Sequence variants of a minibinder against thiol peroxidase

Target, thiol peroxidase: MNSVLFKGNKVNLKGNNIQVGDMAPNITLKAKDLSGVEIAPKGKTQIIISVPSLDTPVCATEAREFNKKAAASGVEVIVVSMDLPFAMGRFCSTEGIDNLTVASDFVSKEFGEKYGVLMADGPLEGILARAVFVVKDGVVAYKELVNEVTELPNMQALESFFGQSCGCGGCGCH

Starting binder: NERAIAEEELKMQRKAARIQRAKGVFEEVSDRMQALVDEIEAAVEEDEDPEYKEWMKEMLDNFKRQLRALKAQQNQ

The predicted pose of the binder on its target:
């Protein structure tokens, strides 16, 4: 049984607790334009992040940071949430987010269940926990399940995947 | 001719089935979003911690906006 915290309170997660080294589930989600977005295809590298809901303060901050990193590196970043596709599209347009793919899991719940990030109890039951996966050639290369749902993921740990490395989290490490 | 009529009827039957499936999915999504909103709203009422309530209220407001937009599309 896997779990996270929401404001210090335990929230159980539903689904498969996949780990680094596992084959990542290959699924298709709905993009903001209702086209299919393939998750974890062979022959590609993807950074896949889940958030509770994009148009909220912490999630929006996370999306802006990943958008900036994706723009600088060209790495494919996919954001998954239980927001509806039209709402994700409006968020990206309003925020000027052009370098992320946004995908909704609301209809199928397939991402939440197969990646083990679906919150199973508490006030946010049915919404995705905050997590980061890096998938290379269909295999999980990195996983962070953010322990406290209201906190940001460890962006410093992801620097090597963006092709930039700065150990102190800033450019002052010259 | 009768073959052309039958093909057109089949085409119309396929179109009608697609429309009905879309309506069913739309209603299912609307019902699930309403249930999610109702659950978060109940949790906000029960919580006494102001910071916890504020965080949940941001989530609630976001999903309420989506639900309203979804229902507005349904009326068109």
């Amino acid at each position: 049984m896997n779990s996270v915290l929401f404001k210090g309170n335990k929230v159980n997660l539903k689904g498969n607790n996949i780990q680094v080294g596992d084959m990542a589930p290959n699924i298709t989600l709905k993009a903001k334009d209702l086209s299919g977005v393939e998750i974890a295809p062979k022959g590609k590298t993807q950074i896949i992040i889940s958030v509770p809901s994009l148009d909220t303060p912490v999630c929006a901050t996370e999306a802006r940071e990943f958008n900036k990193k994706a723009a600088a590196s060209g790495v494919e970043v996919i954001v998954v949430s239980m927001d509806l596709p039209f709402a994700m599209g409006r968020f990206c347009s309003t925020e000027g987010i052009d370098n992320l793919t946004v995908a909704s899991d609301f209809v199928s719940k397939e991402f939440g269940e197969k990646y083990g990030v679906l919150m199973a109890d508490g006030p946010l039951e049915g919404i995705l926990a905050r997590a980061v996966f890096v998938v290379k050639d269909g295999v999980v290369a990195y996983k962070e399940l953010v322990n406290e749902v209201t906190e940001l993921p460890n962006m410093q740990a992801l620097e090597s995947f963006f092709g930039q490395s700065c150990g102190c989290g800033g450019c002052g490490c010259h | 001719n009768e073959r052309a009529i039958a093909e057109e009827e089949l085409k119309m039957q396929r179109k009608a089935a697609r429309i009905q499936r879309a309506k069913g999915v739309f209603e299912e999504v609307s019902d699930r979003m309403q249930a999610l909103v109702d659950e978060i709203e109940a949790a906000v009422e029960e919580d006494e911690d102001p910071e916890y309530k504020e965080w949940m209220k941001e989530m609630l407001d976001n999903f309420k906006r989506q639900l309203r937009a979804l229902k507005a599309q349904q009326n068109q």

All structures and binding outcomes described here are computed predictions, not measurements.

1. The likely effect of Val29Gln is that binding is about as strong as in the starting binder, which serves as the reference until a variant surpasses it. On binder helix 2, Val29 lies against target Leu84 and Phe106, whereas the more polar glutamine touches only Phe106. The lost contact appears to cost little, and the reference stands.

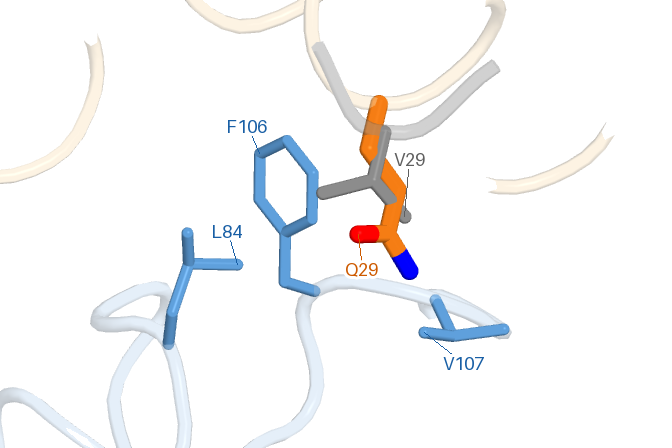
Val29Gln beside target Leu84, Phe106 and Val107, with the old side chain in gray, the new one in orange and target residues in blue. In every panel, a dashed line is a polar contact in that particular model; the text goes by what most predictions agree on, which may be fewer bonds.

2. Once Val29Ile and Asn62Lys are introduced, the predicted interaction weakens sharply. In the reference, Asn62 on binder helix 3 hydrogen-bonds to target Ser53 and Asp83. A long, charged lysine may fit poorly where that short amide sits, but the variant cannot be placed reliably on the target, and neither mutation can be singled out. Both are dropped.

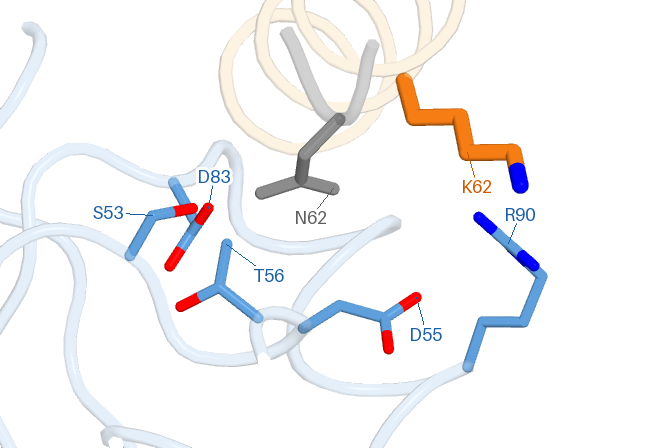
Asn62Lys, overlaid on the reference pose, with target Ser53, Asp55 and Asp83.

3. Compared with the reference, the binder carrying Tyr52Phe and Gln66Phe shows a large loss of predicted affinity. No dependable bound arrangement emerges. In the reference, binder Tyr52 rests on target Phe6 and Lys7, while binder Gln66 hydrogen-bonds to target Asp83 and the Leu84 backbone. Phenylalanine cannot make those bonds, a plausible cause that this paired trial does not isolate. Neither mutation is kept.

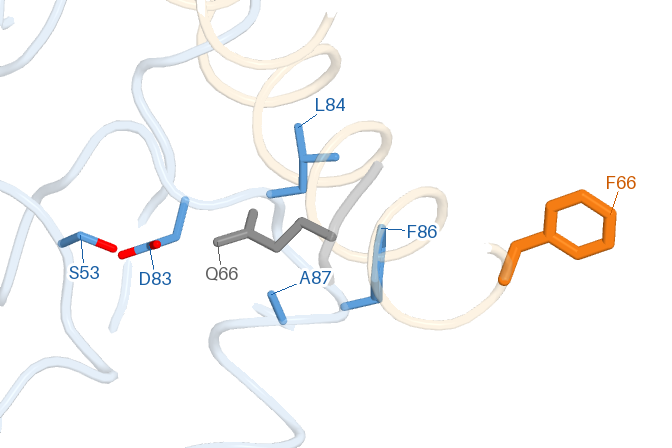
Gln66Phe, overlaid on the reference pose, with target Asp83, Leu84 and Ala87.

4. With Glu39Arg and Glu58Ser on the binder, computed affinity increases. Binder Glu39 sits near the like-charged target Glu125; arginine removes that pairing and hydrogen-bonds to the Glu125 backbone. At binder position 58, contact shifts from target Pro57 to Thr56. Relief of charge repulsion may explain the gain, although either mutation could contribute. This variant becomes the reference.

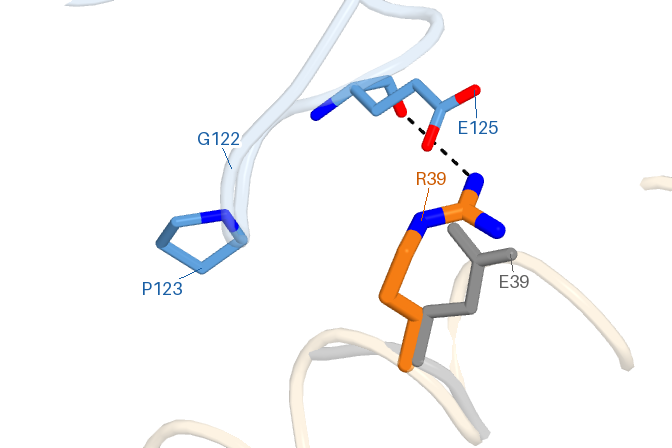
Glu39Arg beside target Gly122, Pro123 and Glu125.

5. Set against the reference, Glu51Asp is predicted to be roughly equivalent. Binder Glu51 forms a salt bridge with target Lys7, whereas the shorter aspartate makes no lasting contact with the target. The bridge therefore seems dispensable here, and the reference retains Glu51.

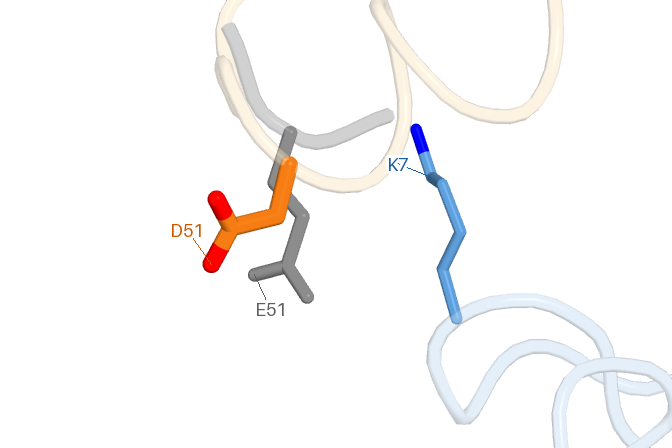
Glu51Asp and target Lys7.

6. The binder with Asn62Tyr is expected to bind less well than the reference. Tyrosine keeps the hydrogen bond to target Asp83 and reaches Ala87, but gives up the bond to Ser53. Binder Gln66 also loses its bond to target Asp83. The added surface apparently fails to compensate for the disturbed polar network, and Asn62 stays.

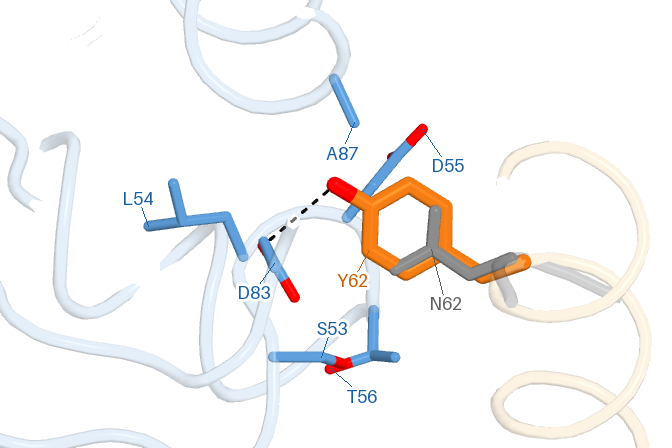
Asn62Tyr among target Ser53, Asp55, Asp83 and Ala87.

7. The likely effect of Met33Phe with Asn62His is little change in binding. Binder His62 preserves the hydrogen bonds to target Ser53 and Asp83, which may be why it is tolerated here. Binder Phe33 keeps methionine's contact with target Leu84 but not with Phe106, while binder Leu36 and Ile40 now meet target Leu124. The reference is unchanged.

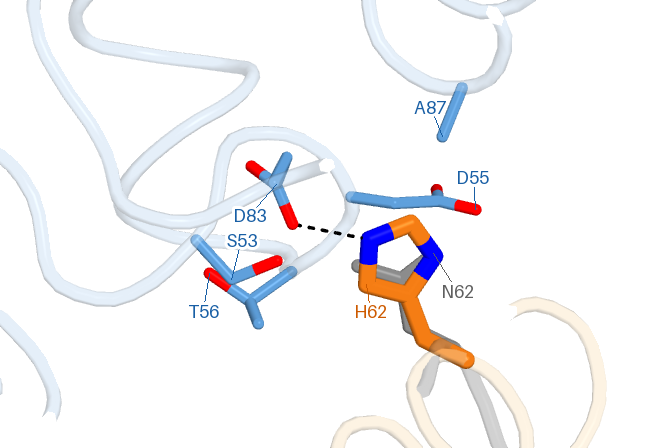
Asn62His among target Ser53, Asp55, Asp83 and Ala87.

8. Once Asn62Phe and Arg65Tyr are introduced, the modelled interaction persists at about the same strength. The binder gives up the Asn62 hydrogen bonds and the salt bridge from Arg65 to target Asp55. Instead, Phe62 lies against target Asp55, Asp83 and Ala87, and Tyr65 against target Phe86, Ala87 and Arg90. The new packing may offset the lost polar bonds. The pair is not carried forward.

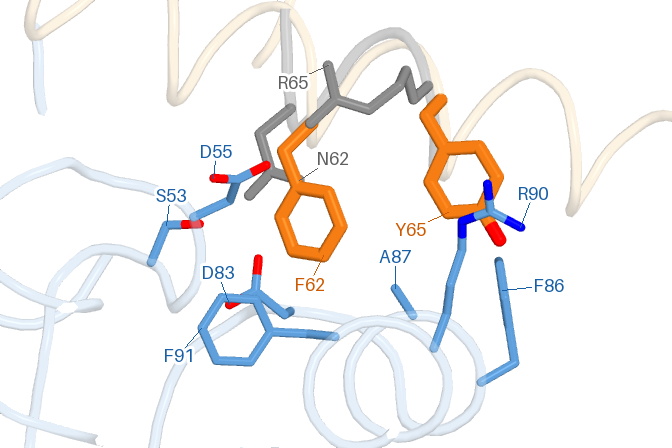
Asn62Phe and Arg65Tyr with target Asp55, Asp83, Phe86, Ala87 and Arg90.

9. Compared with the reference, the binder carrying Phe63Tyr and Gln66Tyr shows a steep fall in predicted affinity. Binder Tyr63 gains a hydrogen bond to the target Pro52 backbone but loses contact with Ser53. Binder Tyr66 still bonds to target Asp83, though not to the Leu84 backbone, and binder Asn62 loses its own bond to Asp83. The larger side chains may together distort this polar site, and both are discarded.

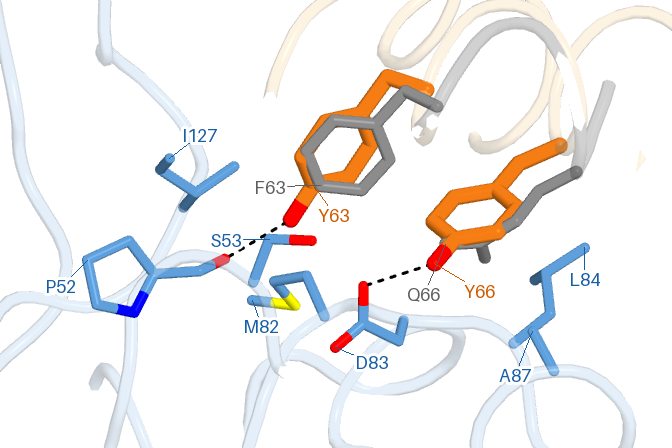
Gln66Tyr and Phe63Tyr with target Pro52, Ser53, Asp83, Leu84 and Ile127.

10. With Trp55Phe on the binder, computed affinity roughly matches the reference. Tryptophan spans target Phe6, Pro52, Leu124, Val149 and Thr150, while phenylalanine reaches only Phe6 and Thr150. A smaller aromatic ring seems sufficient on this largely nonpolar patch, but Trp55 remains in the reference.

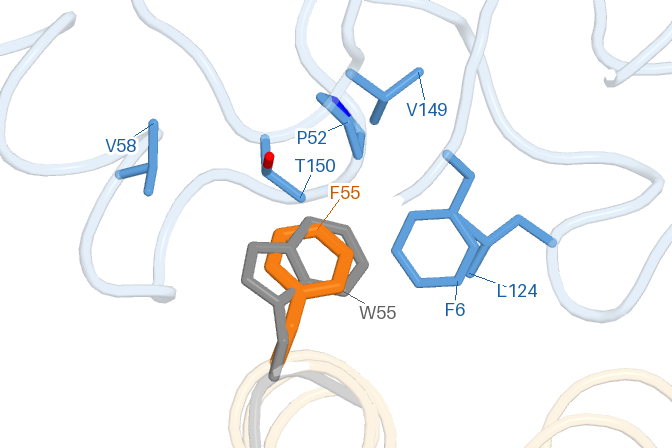
Trp55Phe with target Phe6, Pro52, Leu124, Val149 and Thr150.

11. Set against the reference, Asp47Glu with Met56Leu is predicted to bind better. Asp47, in a binder loop, has no persistent target contact; the longer glutamate forms a salt bridge with target Lys7, taking over from binder Glu51. Binder Leu56 keeps methionine's contact with target Phe6 but not those with Pro123 and Leu124. These exchanges do not clearly explain the gain or assign it to one mutation. Both enter the reference.

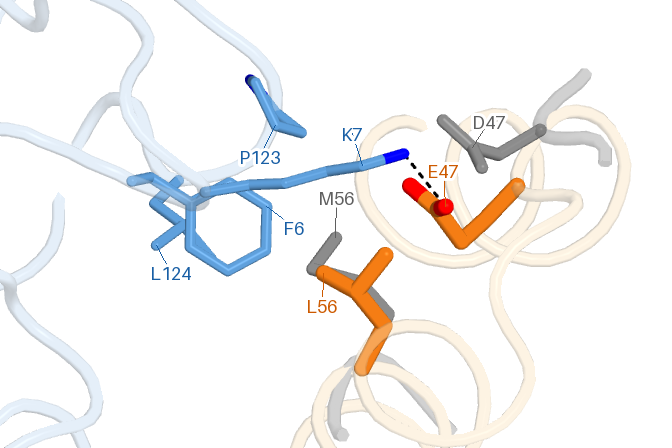
Met56Leu and Asp47Glu with target Phe6, Lys7, Pro123 and Leu124.

12. The binder with Phe63Trp is expected to bind about as well as the reference. The larger ring still meets target Ser53 and Ile127 and extends to Met82 and Asp83. The site seems to have room for it without rewarding the extra contact, and Phe63 is retained.

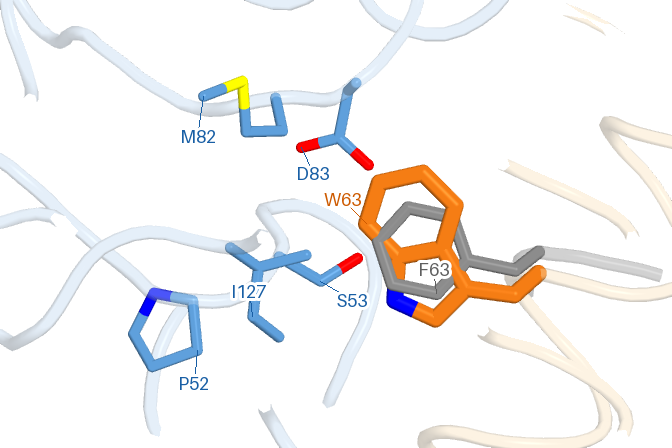
Phe63Trp with target Ser53, Met82, Asp83 and Ile127.

13. The likely effect of Ser30Ile with Tyr52Phe is that binding gets neither clearly stronger nor weaker. Neither residue at binder position 30 engages the target consistently. Binder Phe52 meets target Phe6, Lys7 and Thr150 just as tyrosine does, suggesting that the hydroxyl adds little. The reference stands.

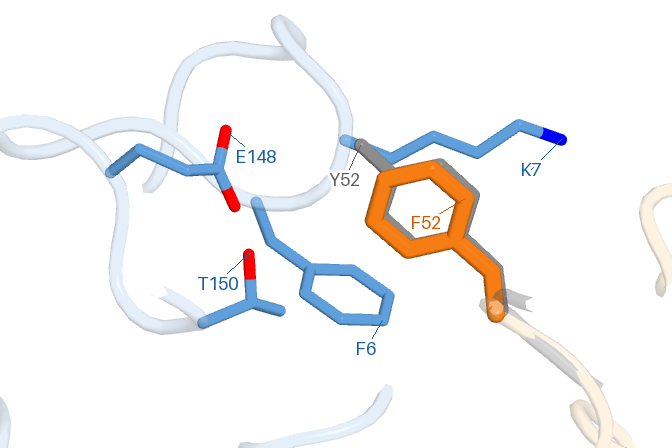
Tyr52Phe with target Phe6, Lys7, Glu148 and Thr150.

14. Once Leu56Tyr and Asn62His are introduced, the predicted interaction weakens. Binder His62 again keeps the bonds to target Ser53 and Asp83, and binder Tyr56 adds contact with target Pro123. However, binder Tyr52, Ser58 and Met59 lose touch with target Thr150, Thr56 and Pro52, respectively. Since histidine is tolerated in trial 7, bulk at position 56 may be unsettling helix 3, though neither mutation is tested alone. Both are dropped.

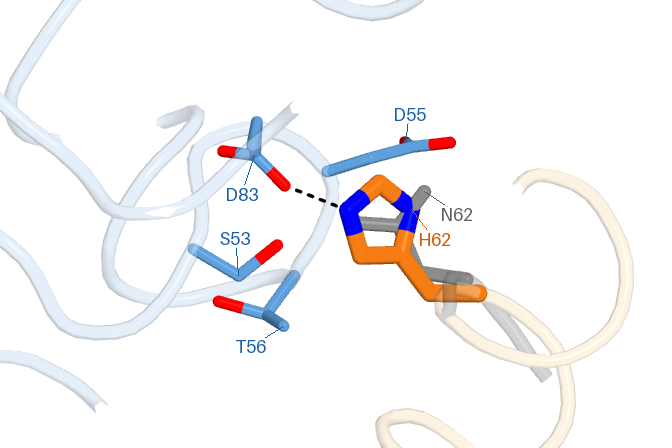
Asn62His with target Ser53, Asp55, Thr56 and Asp83.

15. Compared with the reference, the binder carrying Ala16Phe shows a large gain in predicted affinity. Ala16, on binder helix 1, makes no sustained target contact, whereas phenylalanine settles against target Leu34, Leu84, Pro85, Phe86 and Val107. Along the same helix, Ile5 now meets target Ser93 and Thr94, and Glu9 meets target Arg90. The ring probably buries a hydrophobic patch beyond alanine's reach and helps seat the helix. This variant becomes the reference.

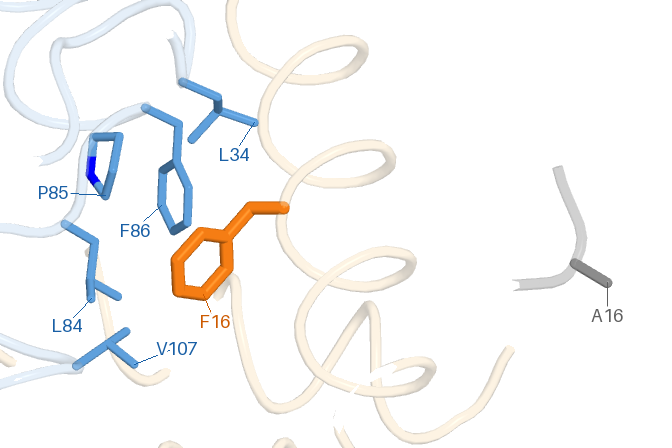
Ala16Phe with target Leu34, Leu84, Pro85, Phe86 and Val107, the previous binder overlaid on the new pose.

16. With Trp55Phe on this updated binder, computed affinity stays close to the reference. Phenylalanine keeps target Phe6 and Thr150 while losing Pro52 and Leu124. As in trial 10, the extra reach of tryptophan appears unnecessary, and the reference is unchanged.

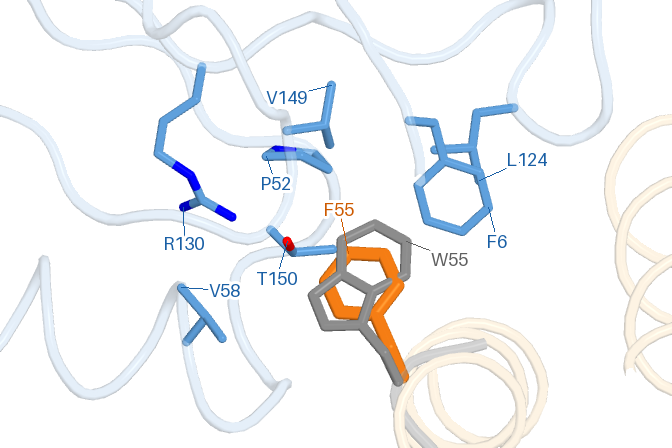
Trp55Phe with target Phe6, Pro52, Leu124 and Thr150.

The best design overall is the variant from trial 15. It carries Ala16Phe, Glu39Arg, Asp47Glu, Met56Leu and Glu58Ser, and is predicted to bind far better than the starting binder, with a confidently modelled interface.

Final binder: NERAIAEEELKMQRKFARIQRAKGVFEEVSDRMQALVDRIEAAVEEEEDPEYKEWLKSMLDNFKRQLRALKAQQNQ

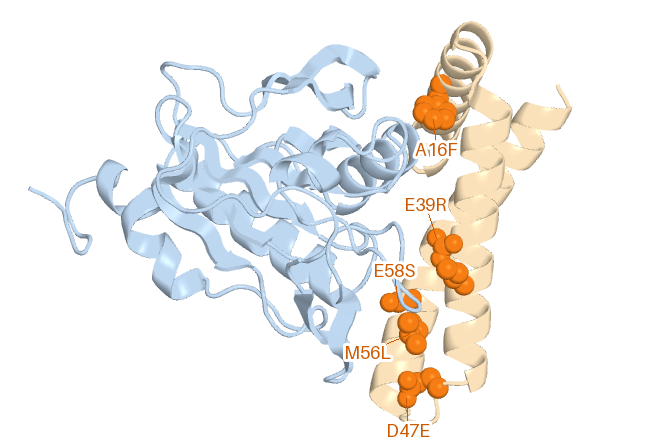
The final complex, with the target in pale blue, the binder in pale orange and side chains that differ from the start as orange spheres.

Against this target, the predictions favor hydrophobic packing around a compact polar center. The clearest preference is for phenylalanine over alanine at binder position 16, facing the target patch around Leu34, Leu84 and Phe86. Aromatic residues at binder positions 52 and 55 cover target Phe6 and Thr150, and another at 63 meets target Ile127, each with some latitude in side-chain size.

At the center, the predictions favor binder Asn62 and Gln66, whose amides together bond to target Ser53, Asp83 and the Leu84 backbone. Histidine or phenylalanine at 62 can be tolerated alongside other mutations, but brings no predicted gain. At the edges, complementary charge is favored: binder Arg39 by target Glu125 and binder Glu47 by target Lys7, though these are tested only together with binder Ser58 and Leu56, respectively.

The predictions disfavor tyrosine at binder position 62. They also argue against aromatic rings at 66, lysine at 62 and tyrosine at 56 or 63, less certainly because each appears only in paired mutations.